Interviewer: What is the starting design, and how does it sit on its target?
The target, an LcrH/SycD family type III secretion chaperone from Nitratidesulfovibrio: MSTSYQHSGPEFTEAQMQAMVDGLFAGASIGAVCNMQQEQLEAGYALAYNLYTAGNYRDAETMFRALCVYDHNDERYWLGLAGCRQAQGDLAGAIDAYGLAGAASALGDPAPFVHAGICYMKLGDTENARNTFAGVPFIGDPDNDTHAAMHRKAEAMLELLAGERP
The starting design, a 69-residue minibinder: MSRREFLAAIIKGMSPESALLFLFLLASFFDGGDDDELLDEVVEVLEEQFDEDSQDGRLVRLVARRARR

Predicted complex (target, then binder):
């Protein structure tokens, strides 16, 4: 029971899929179960950030991926991962990570979606760029100055794209 | 544009693996006993993206069921 479109990855039985889902939910608390010290996570983040600012995007990406495993609900780690991928030219991988940053913020931070829209523009995918920017005002709080700035940036990007329809 | 249309656009642009992880991450904020309209909208969008009988479609339903119990 596989689709001809998706030949990537193995096919699983219902029992295997159930075990995978149960494991994912068990893993959602890995950091809490392992009693990871917040100071260890902050030290790792600082190092990953320093590697990123030094232009060592490959090593920074590796560290951000590990941070995401230990605390998948910290938006900063997904944003760092996305930024590393974007800097390395992996725009599709960056878009995925920006979307996950948004999910990690419980869809409360508009910034990842502004970044994703810009990645779509760099790919030449103007339709997805417009759709992404158009949705940014639904995210966050317009009374939050940072969120409002992201809303205005998304509107400006939409205006830019209005003259570039295929 | 509605929030549901926005979610559909975001999820459509992601790899299938990332779209499933998107659901997992959101579910971690919403206990299975809560009335979660956002989670329901994400589940509906994902069910539309994957064939009902596909492996990915079955995974979406299993994740949704586990999140709500």
């Amino acid at each position: 029971m596989s689709t001809s479109y998706q030949h990537s990855g193995p096919e699983f039985t219902e029992a295997q899929m159930q075990a995978m889902v149960d494991g994912l939910f068990a893993g959602a608390s890995i950091g809490a179960v392992c009693n990871m010290q917040q100071e260890q996570l902050e030290a790792g983040y600082a190092l990953a950030y320093n590697l990123y600012t030094a232009g060592n995007y490959r090593d920074a990406e590796t560290m951000f991926r590990a941070l995401c495993v230990y605390d998948h609900n910290d938006e900063r780690y997904w944003l760092g991962l996305a930024g590393c991928r974007q800097a390395q030219g992996d725009l599709a991988g960056a878009i995925d990570a920006y979307g996950l940053a948004g999910a990690a913020s419980a869809l409360g931070d508009p910034a990842p979606f502004v970044h994703a829209g810009i990645c779509y523009m760099k790919l030449g995918d103007t339709e997805n760029a417009r759709n992404t920017f158009a949705g940014v005002p639904f995210i966050g709080d317009p009374d939050n100055d940072t969120h409002a700035a992201m809303h205005r940036k998304a509107e400006a990007m939409l205006e830019l794209l209005a003259g570039e329809r295929p | 544009m509605s929030r549901r249309e926005f979610l559909a656009a975001i999820i459509k642009g992601m790899s299938p693996e990332s779209a499933l992880l998107f659901l997992f991450l959101l579910a971690s904020f919403f206990d299975g006993g809560d009335d979660d309209e956002l989670l329901d909208e994400v589940v509906e969008v994902l069910e539309e993206q994957f064939d009902e009988d596909s492996q990915d479609g079955r995974l979406v339903r299993l994740v949704a069921r586990r999140a709500r119990r």

Designer: The binder's first helix lies against target F113, Y120 and T132, and the following loop passes target D96. Its second helix runs along target W78, L100 and A103, while its fourth meets target M17, V21 and F25. All structures and outcomes here are computed predictions, with no measured affinities behind them. Each variant is compared with the reference, the best design so far.

Interviewer: What does L25I do, in the binder's second helix?

Designer: Predicted binding is stronger, and this variant becomes the reference. Leucine touches target H72, W78, L100 and A103; isoleucine keeps those and adds A104. Both are hydrophobic and equal in size, so branching nearer the backbone probably suits this surface.

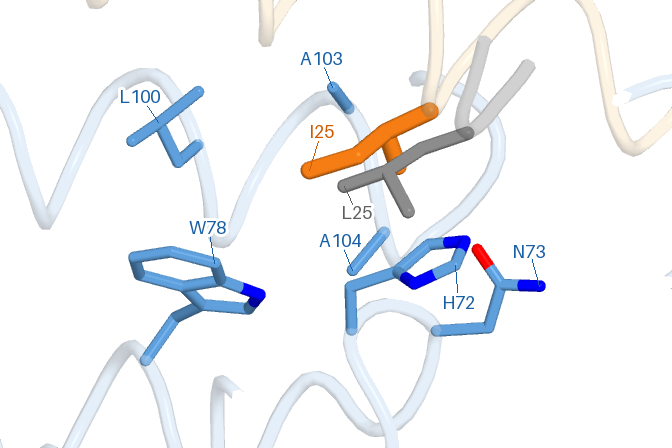
L25I, with the old side chain in gray, the new in orange, and target H72, W78, L100, A103 and A104 in blue. Only one of the repeated predictions is pictured each time, with dashes for its possible hydrogen bonds; the text counts only contacts that most of the models share.

Interviewer: And E17D, earlier in that helix?

Designer: Predicted binding is about the same, so the reference stays. Glutamate only grazes target H7 and S8, and the shorter aspartate has no lasting contact. There seems to be little to lose here.

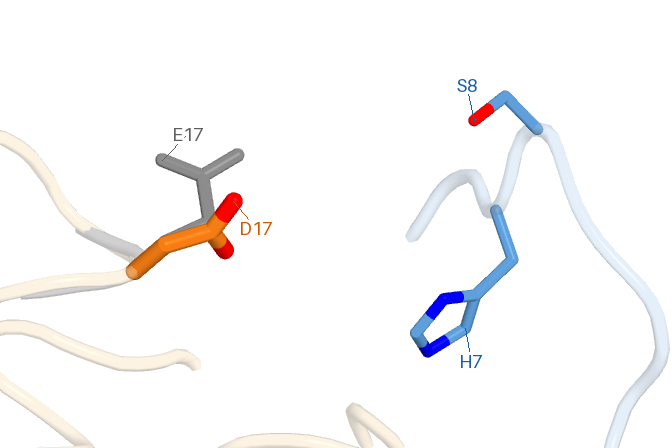
E17D beside target H7 and S8.

Interviewer: What about introducing a charge with L21E?

Designer: It makes no real difference to predicted binding and is not kept. Glutamate rests against target W78 and L100, as leucine does. Its methylene groups may supply enough nonpolar surface while the carboxylate stays near water.

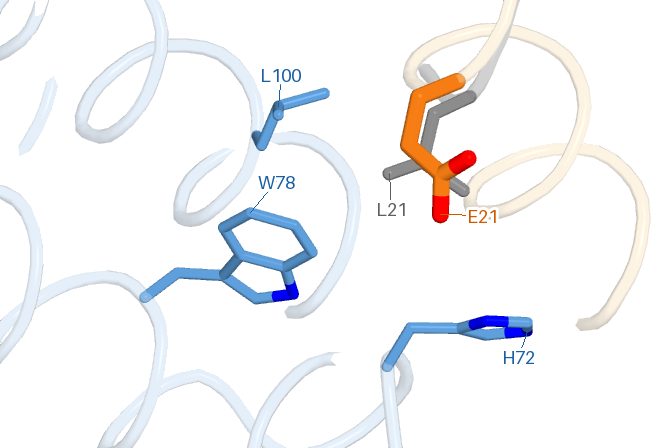
L21E with target H72, W78 and L100.

Interviewer: How does M14L fare, in the loop after the first helix?

Designer: It is a comparable predicted binder, and methionine stays. Methionine reaches target D96, G99 and L100, whereas leucine meets only D96; elsewhere, binder F6 picks up target F138. A somewhat shorter hydrophobic side chain appears acceptable.

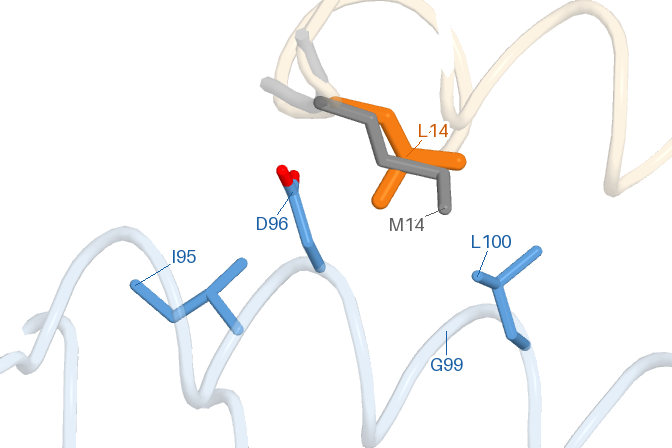
M14L with target I95, D96, G99 and L100.

Interviewer: And M14R at the same position?

Designer: Predicted binding is weaker. Arginine forms a salt bridge with target D96 and a hydrogen bond to its backbone, but leaves G99 and L100. Binder S15 also loses its hydrogen bonds to D96. The charge pair may not repay the cost of drawing a long, charged side chain out of water.

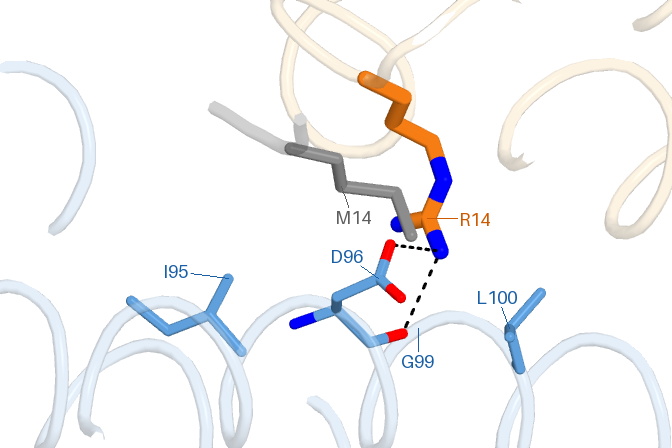
M14R with target I95, D96, G99 and L100.

Interviewer: What happens with F22M, in the second helix?

Designer: That gives a poorer predicted binder. Phenylalanine spans target G99, A103 and L107, but methionine retains only A103. Glycine and alanine leave a shallow surface, which a broad ring probably covers better than a narrow, flexible chain.

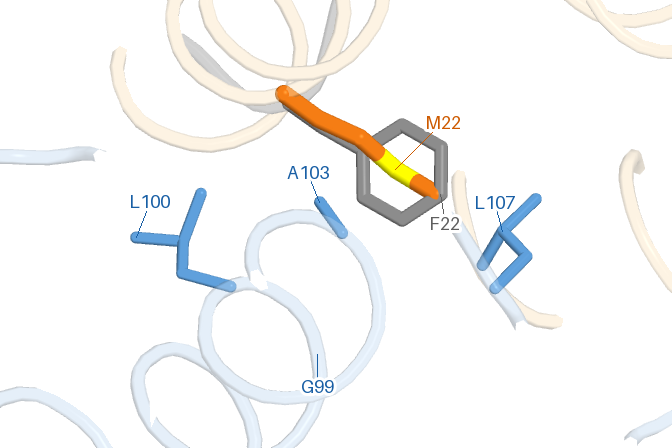
F22M with target G99, L100, A103 and L107.

Interviewer: What if binder position 25 gets smaller, with I25V?

Designer: Predicted binding holds about level, and isoleucine remains. Valine keeps target H72, A103 and A104 while giving up W78 and L100. It branches at the beta carbon as isoleucine does, which suggests that shape matters more than reach.

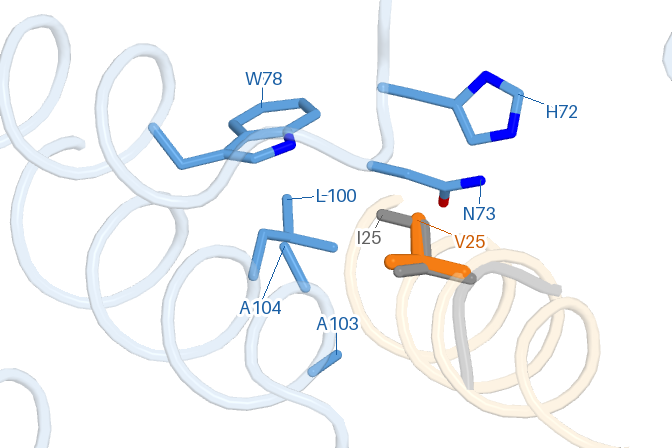
I25V with target H72, W78, L100, A103 and A104.

Interviewer: And A27W, farther along the helix?

Designer: This is a better predicted binder, so the reference now carries both L25I and A27W. Alanine and tryptophan each touch target F25, though the ring offers more surface. Elsewhere, binder A9 and G13 gain backbone hydrogen bonds to target Y120, while binder S15 loses a hydrogen bond to target D96. The benefit could be local or come from a shift in seating.

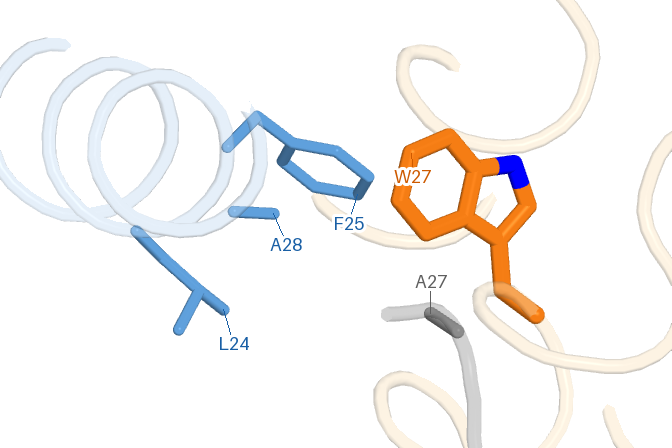
A27W with target L24, F25 and A28.

Interviewer: What does W27T do to that position?

Designer: Predicted binding is essentially unchanged, and tryptophan stays. Threonine still touches target F25. The hydrogen bonds to target Y120 disappear, and binder S15 regains its bond to target D96. So neither the large ring nor those Y120 bonds seem essential, and the contacts do not settle why alanine does less well.

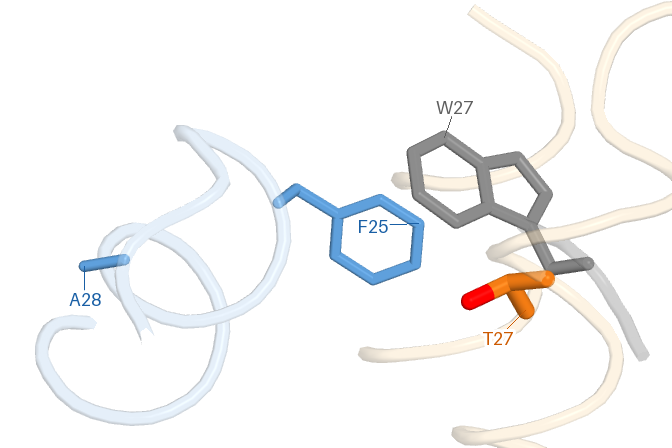
W27T with target F25 and A28.

Interviewer: How about S18A, near the start of the second helix?

Designer: The variant is a similar predicted binder and is not adopted. Serine's hydrogen bond to target D96 gives way to a simple contact from alanine. Binder S15 gains a hydrogen bond to the same aspartate, which may compensate.

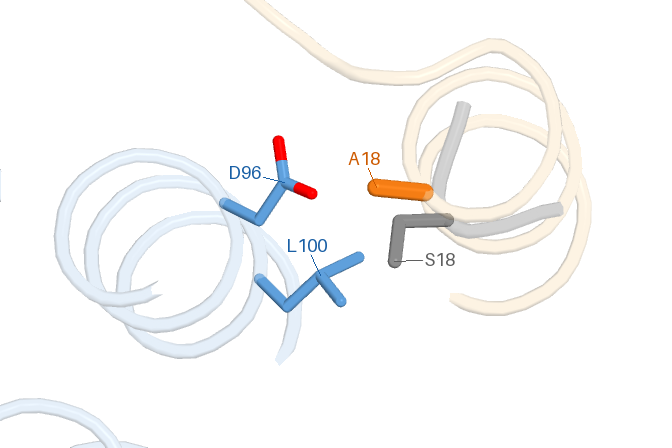
S18A with target D96 and L100.

Interviewer: In the first helix, what comes of I10N?

Designer: Predicted binding is far weaker. Isoleucine lies against target F113 and T132, while asparagine keeps only F113. Added contacts between the binder and target D96 do not rescue it. A polar amide probably pays heavily for sitting against an aromatic ring with no hydrogen-bond partner in view.

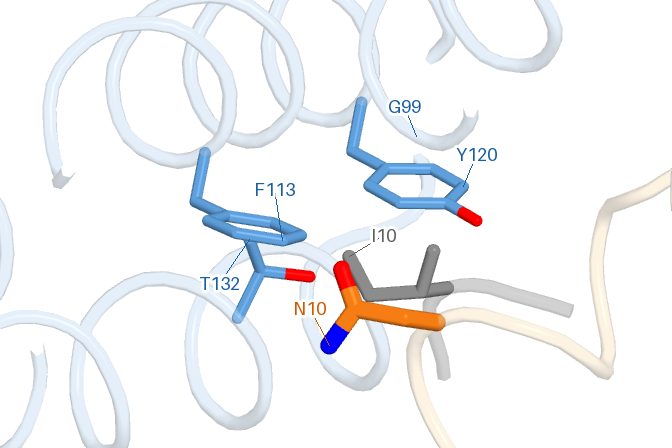
I10N with target F113, Y120 and T132.

Interviewer: And F6N, a turn earlier?

Designer: Predicted binding hardly moves, so phenylalanine remains. Its ring touches target F113, T132, G135 and I139. Asparagine meets only G135, but hydrogen-bonds to its backbone. Satisfying the amide may offset the lost hydrophobic contact, a compensation not seen at binder position 10.

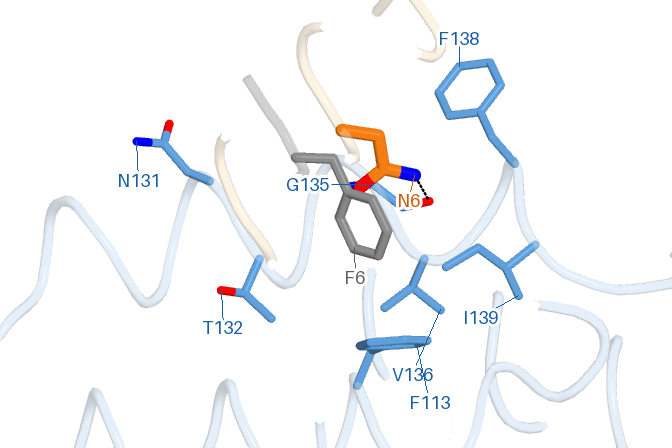
F6N with target F113, T132, G135 and I139.

Interviewer: What about G13S, at the end of that helix?

Designer: It is a poorer predicted binder. Glycine's backbone hydrogen-bonds to target Y120, whereas serine only brushes I95, D96 and Y120. W27T loses that bond without a clear penalty, so the cause may instead be crowding, or a backbone turn that glycine adopts more easily.

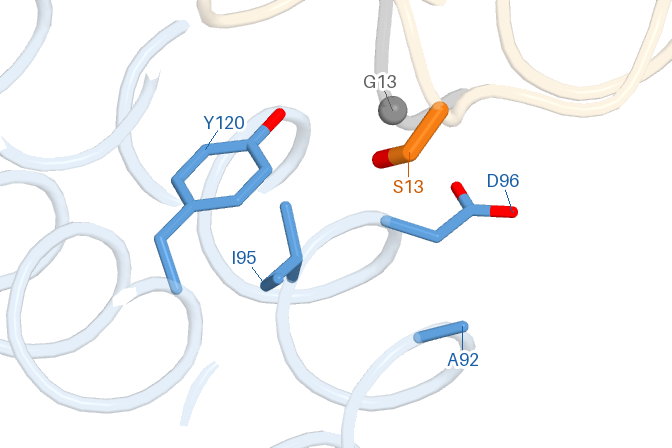
G13S with target I95, D96 and Y120.

Interviewer: What does I25L do now that the binder has W27?

Designer: Restoring leucine makes predicted binding weaker. In this background both side chains touch target H72 and A103, so the contacts do not explain the difference. The result does agree with L25I and I25V in suggesting a preference for beta branching.

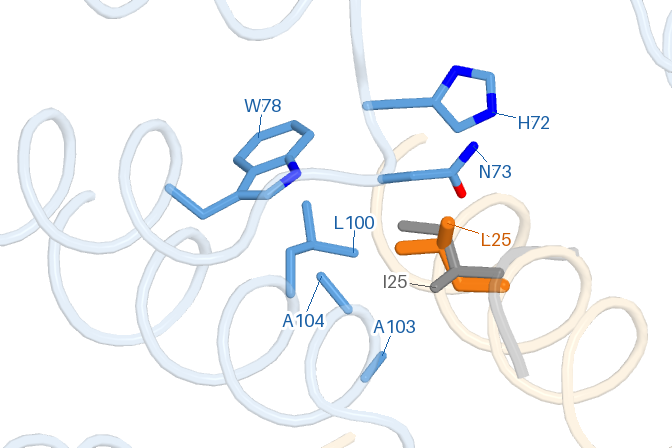
I25L with target H72, W78, L100 and A103.

Interviewer: Back in the loop, how does M14Y fare?

Designer: It is a much poorer predicted binder. Methionine's contacts with target G99 and L100 are replaced by tyrosine's with D96. Leucine also misses G99 and L100 yet is tolerated, so that loss alone is unlikely to be the cause. The rigid ring may displace the first helix, since binder F6 and I10 both lose target T132.

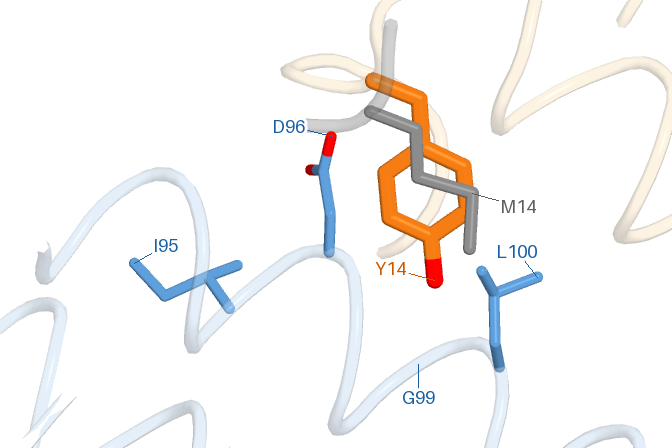
M14Y with target I95, D96, G99 and L100.

Interviewer: And F22L?

Designer: Predicted binding comes out weaker. In this reference phenylalanine covers target G99 and A103, and leucine reaches only A103. Methionine shows the same pattern, so hydrophobicity alone seems insufficient without the ring's breadth.

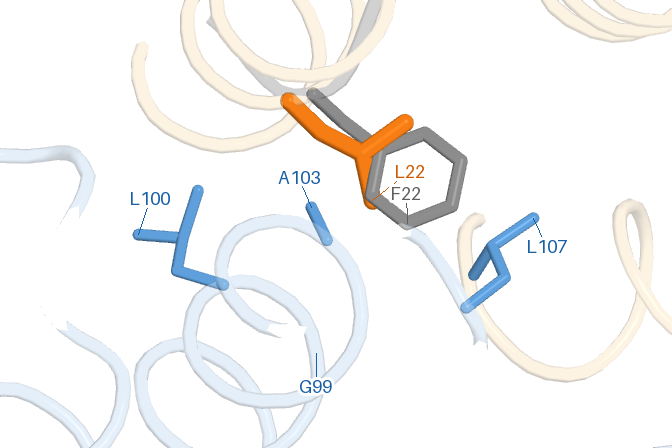
F22L with target G99, L100, A103 and L107.

Interviewer: What does M14R do in the current reference?

Designer: Here predicted binding is far weaker. Arginine again makes a salt bridge to target D96 and bonds to its backbone, keeping G99 but losing L100. Binder F6 loses target T132, and binder A9 loses target Y120 and N131. As with tyrosine, a large side chain with a polar end may unsettle the neighboring helix.

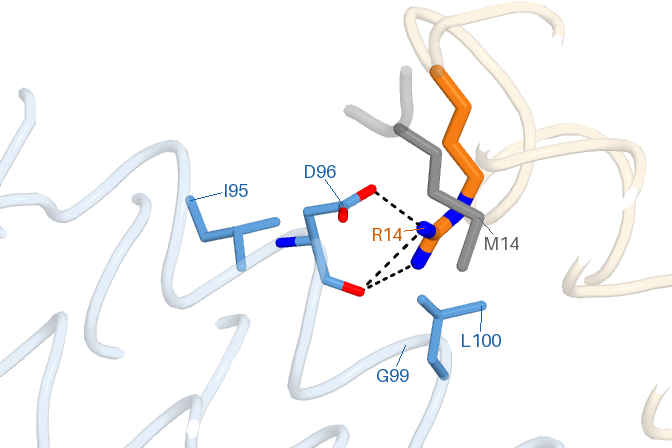
M14R with target I95, D96, G99 and L100.

Interviewer: And V63S, in the fourth helix?

Designer: Predicted binding stays much the same, and valine is retained. Valine sits against target V21 and F25, which serine scarcely reaches. Binder R66 touches both in the reference, and may make valine's contribution dispensable.

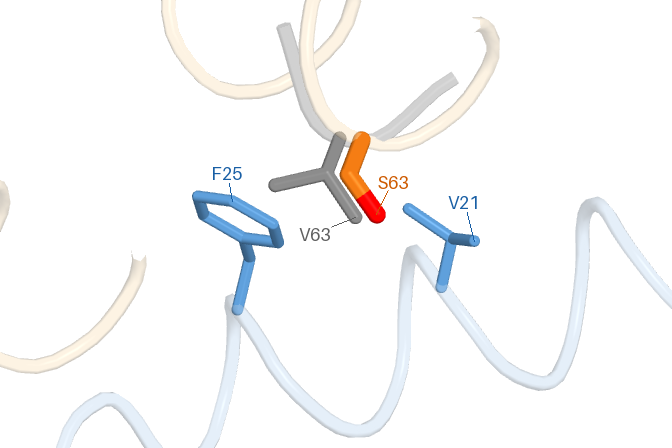
V63S with target V21 and F25.

Interviewer: Which design comes out best overall?

Designer: The one carrying L25I and A27W. Its predicted binding is far stronger than the starting design's, and its interface is modelled with confidence.
Its sequence: MSRREFLAAIIKGMSPESALLFLFILWSFFDGGDDDELLDEVVEVLEEQFDEDSQDGRLVRLVARRARR

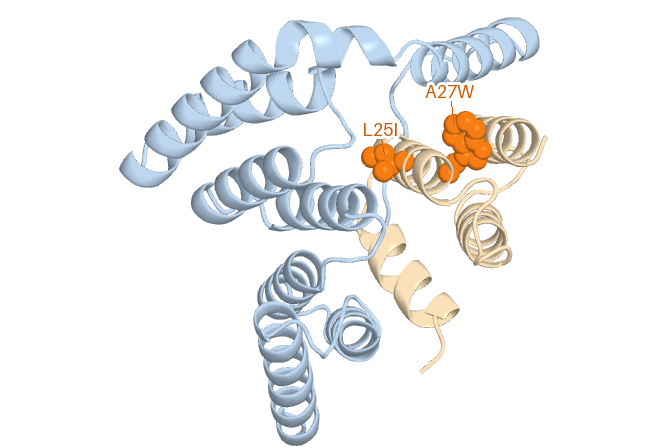
The final complex, with the target in pale blue, the binder in pale orange, and the side chains that differ from the start as orange spheres.

Interviewer: What does this target want from a binder?

Designer: The predictions favor a hydrophobic I10 against target F113 and T132, an aromatic F22 over target G99 and A103, and isoleucine or valine at binder position 25 beside target H72 and A103. They favor glycine at binder position 13, and methionine or leucine at 14. Facing target F25, tryptophan at binder position 27 does better than alanine, with threonine about equal to tryptophan.

Binder positions 6, 17, 18, 21 and 63 each tolerate the one mutation tried, although several make clear contacts. The predictions argue against asparagine at 10, serine at 13, methionine or leucine at 22, and leucine at 25. They also disfavor tyrosine or arginine at 14, even though arginine forms a salt bridge with target D96.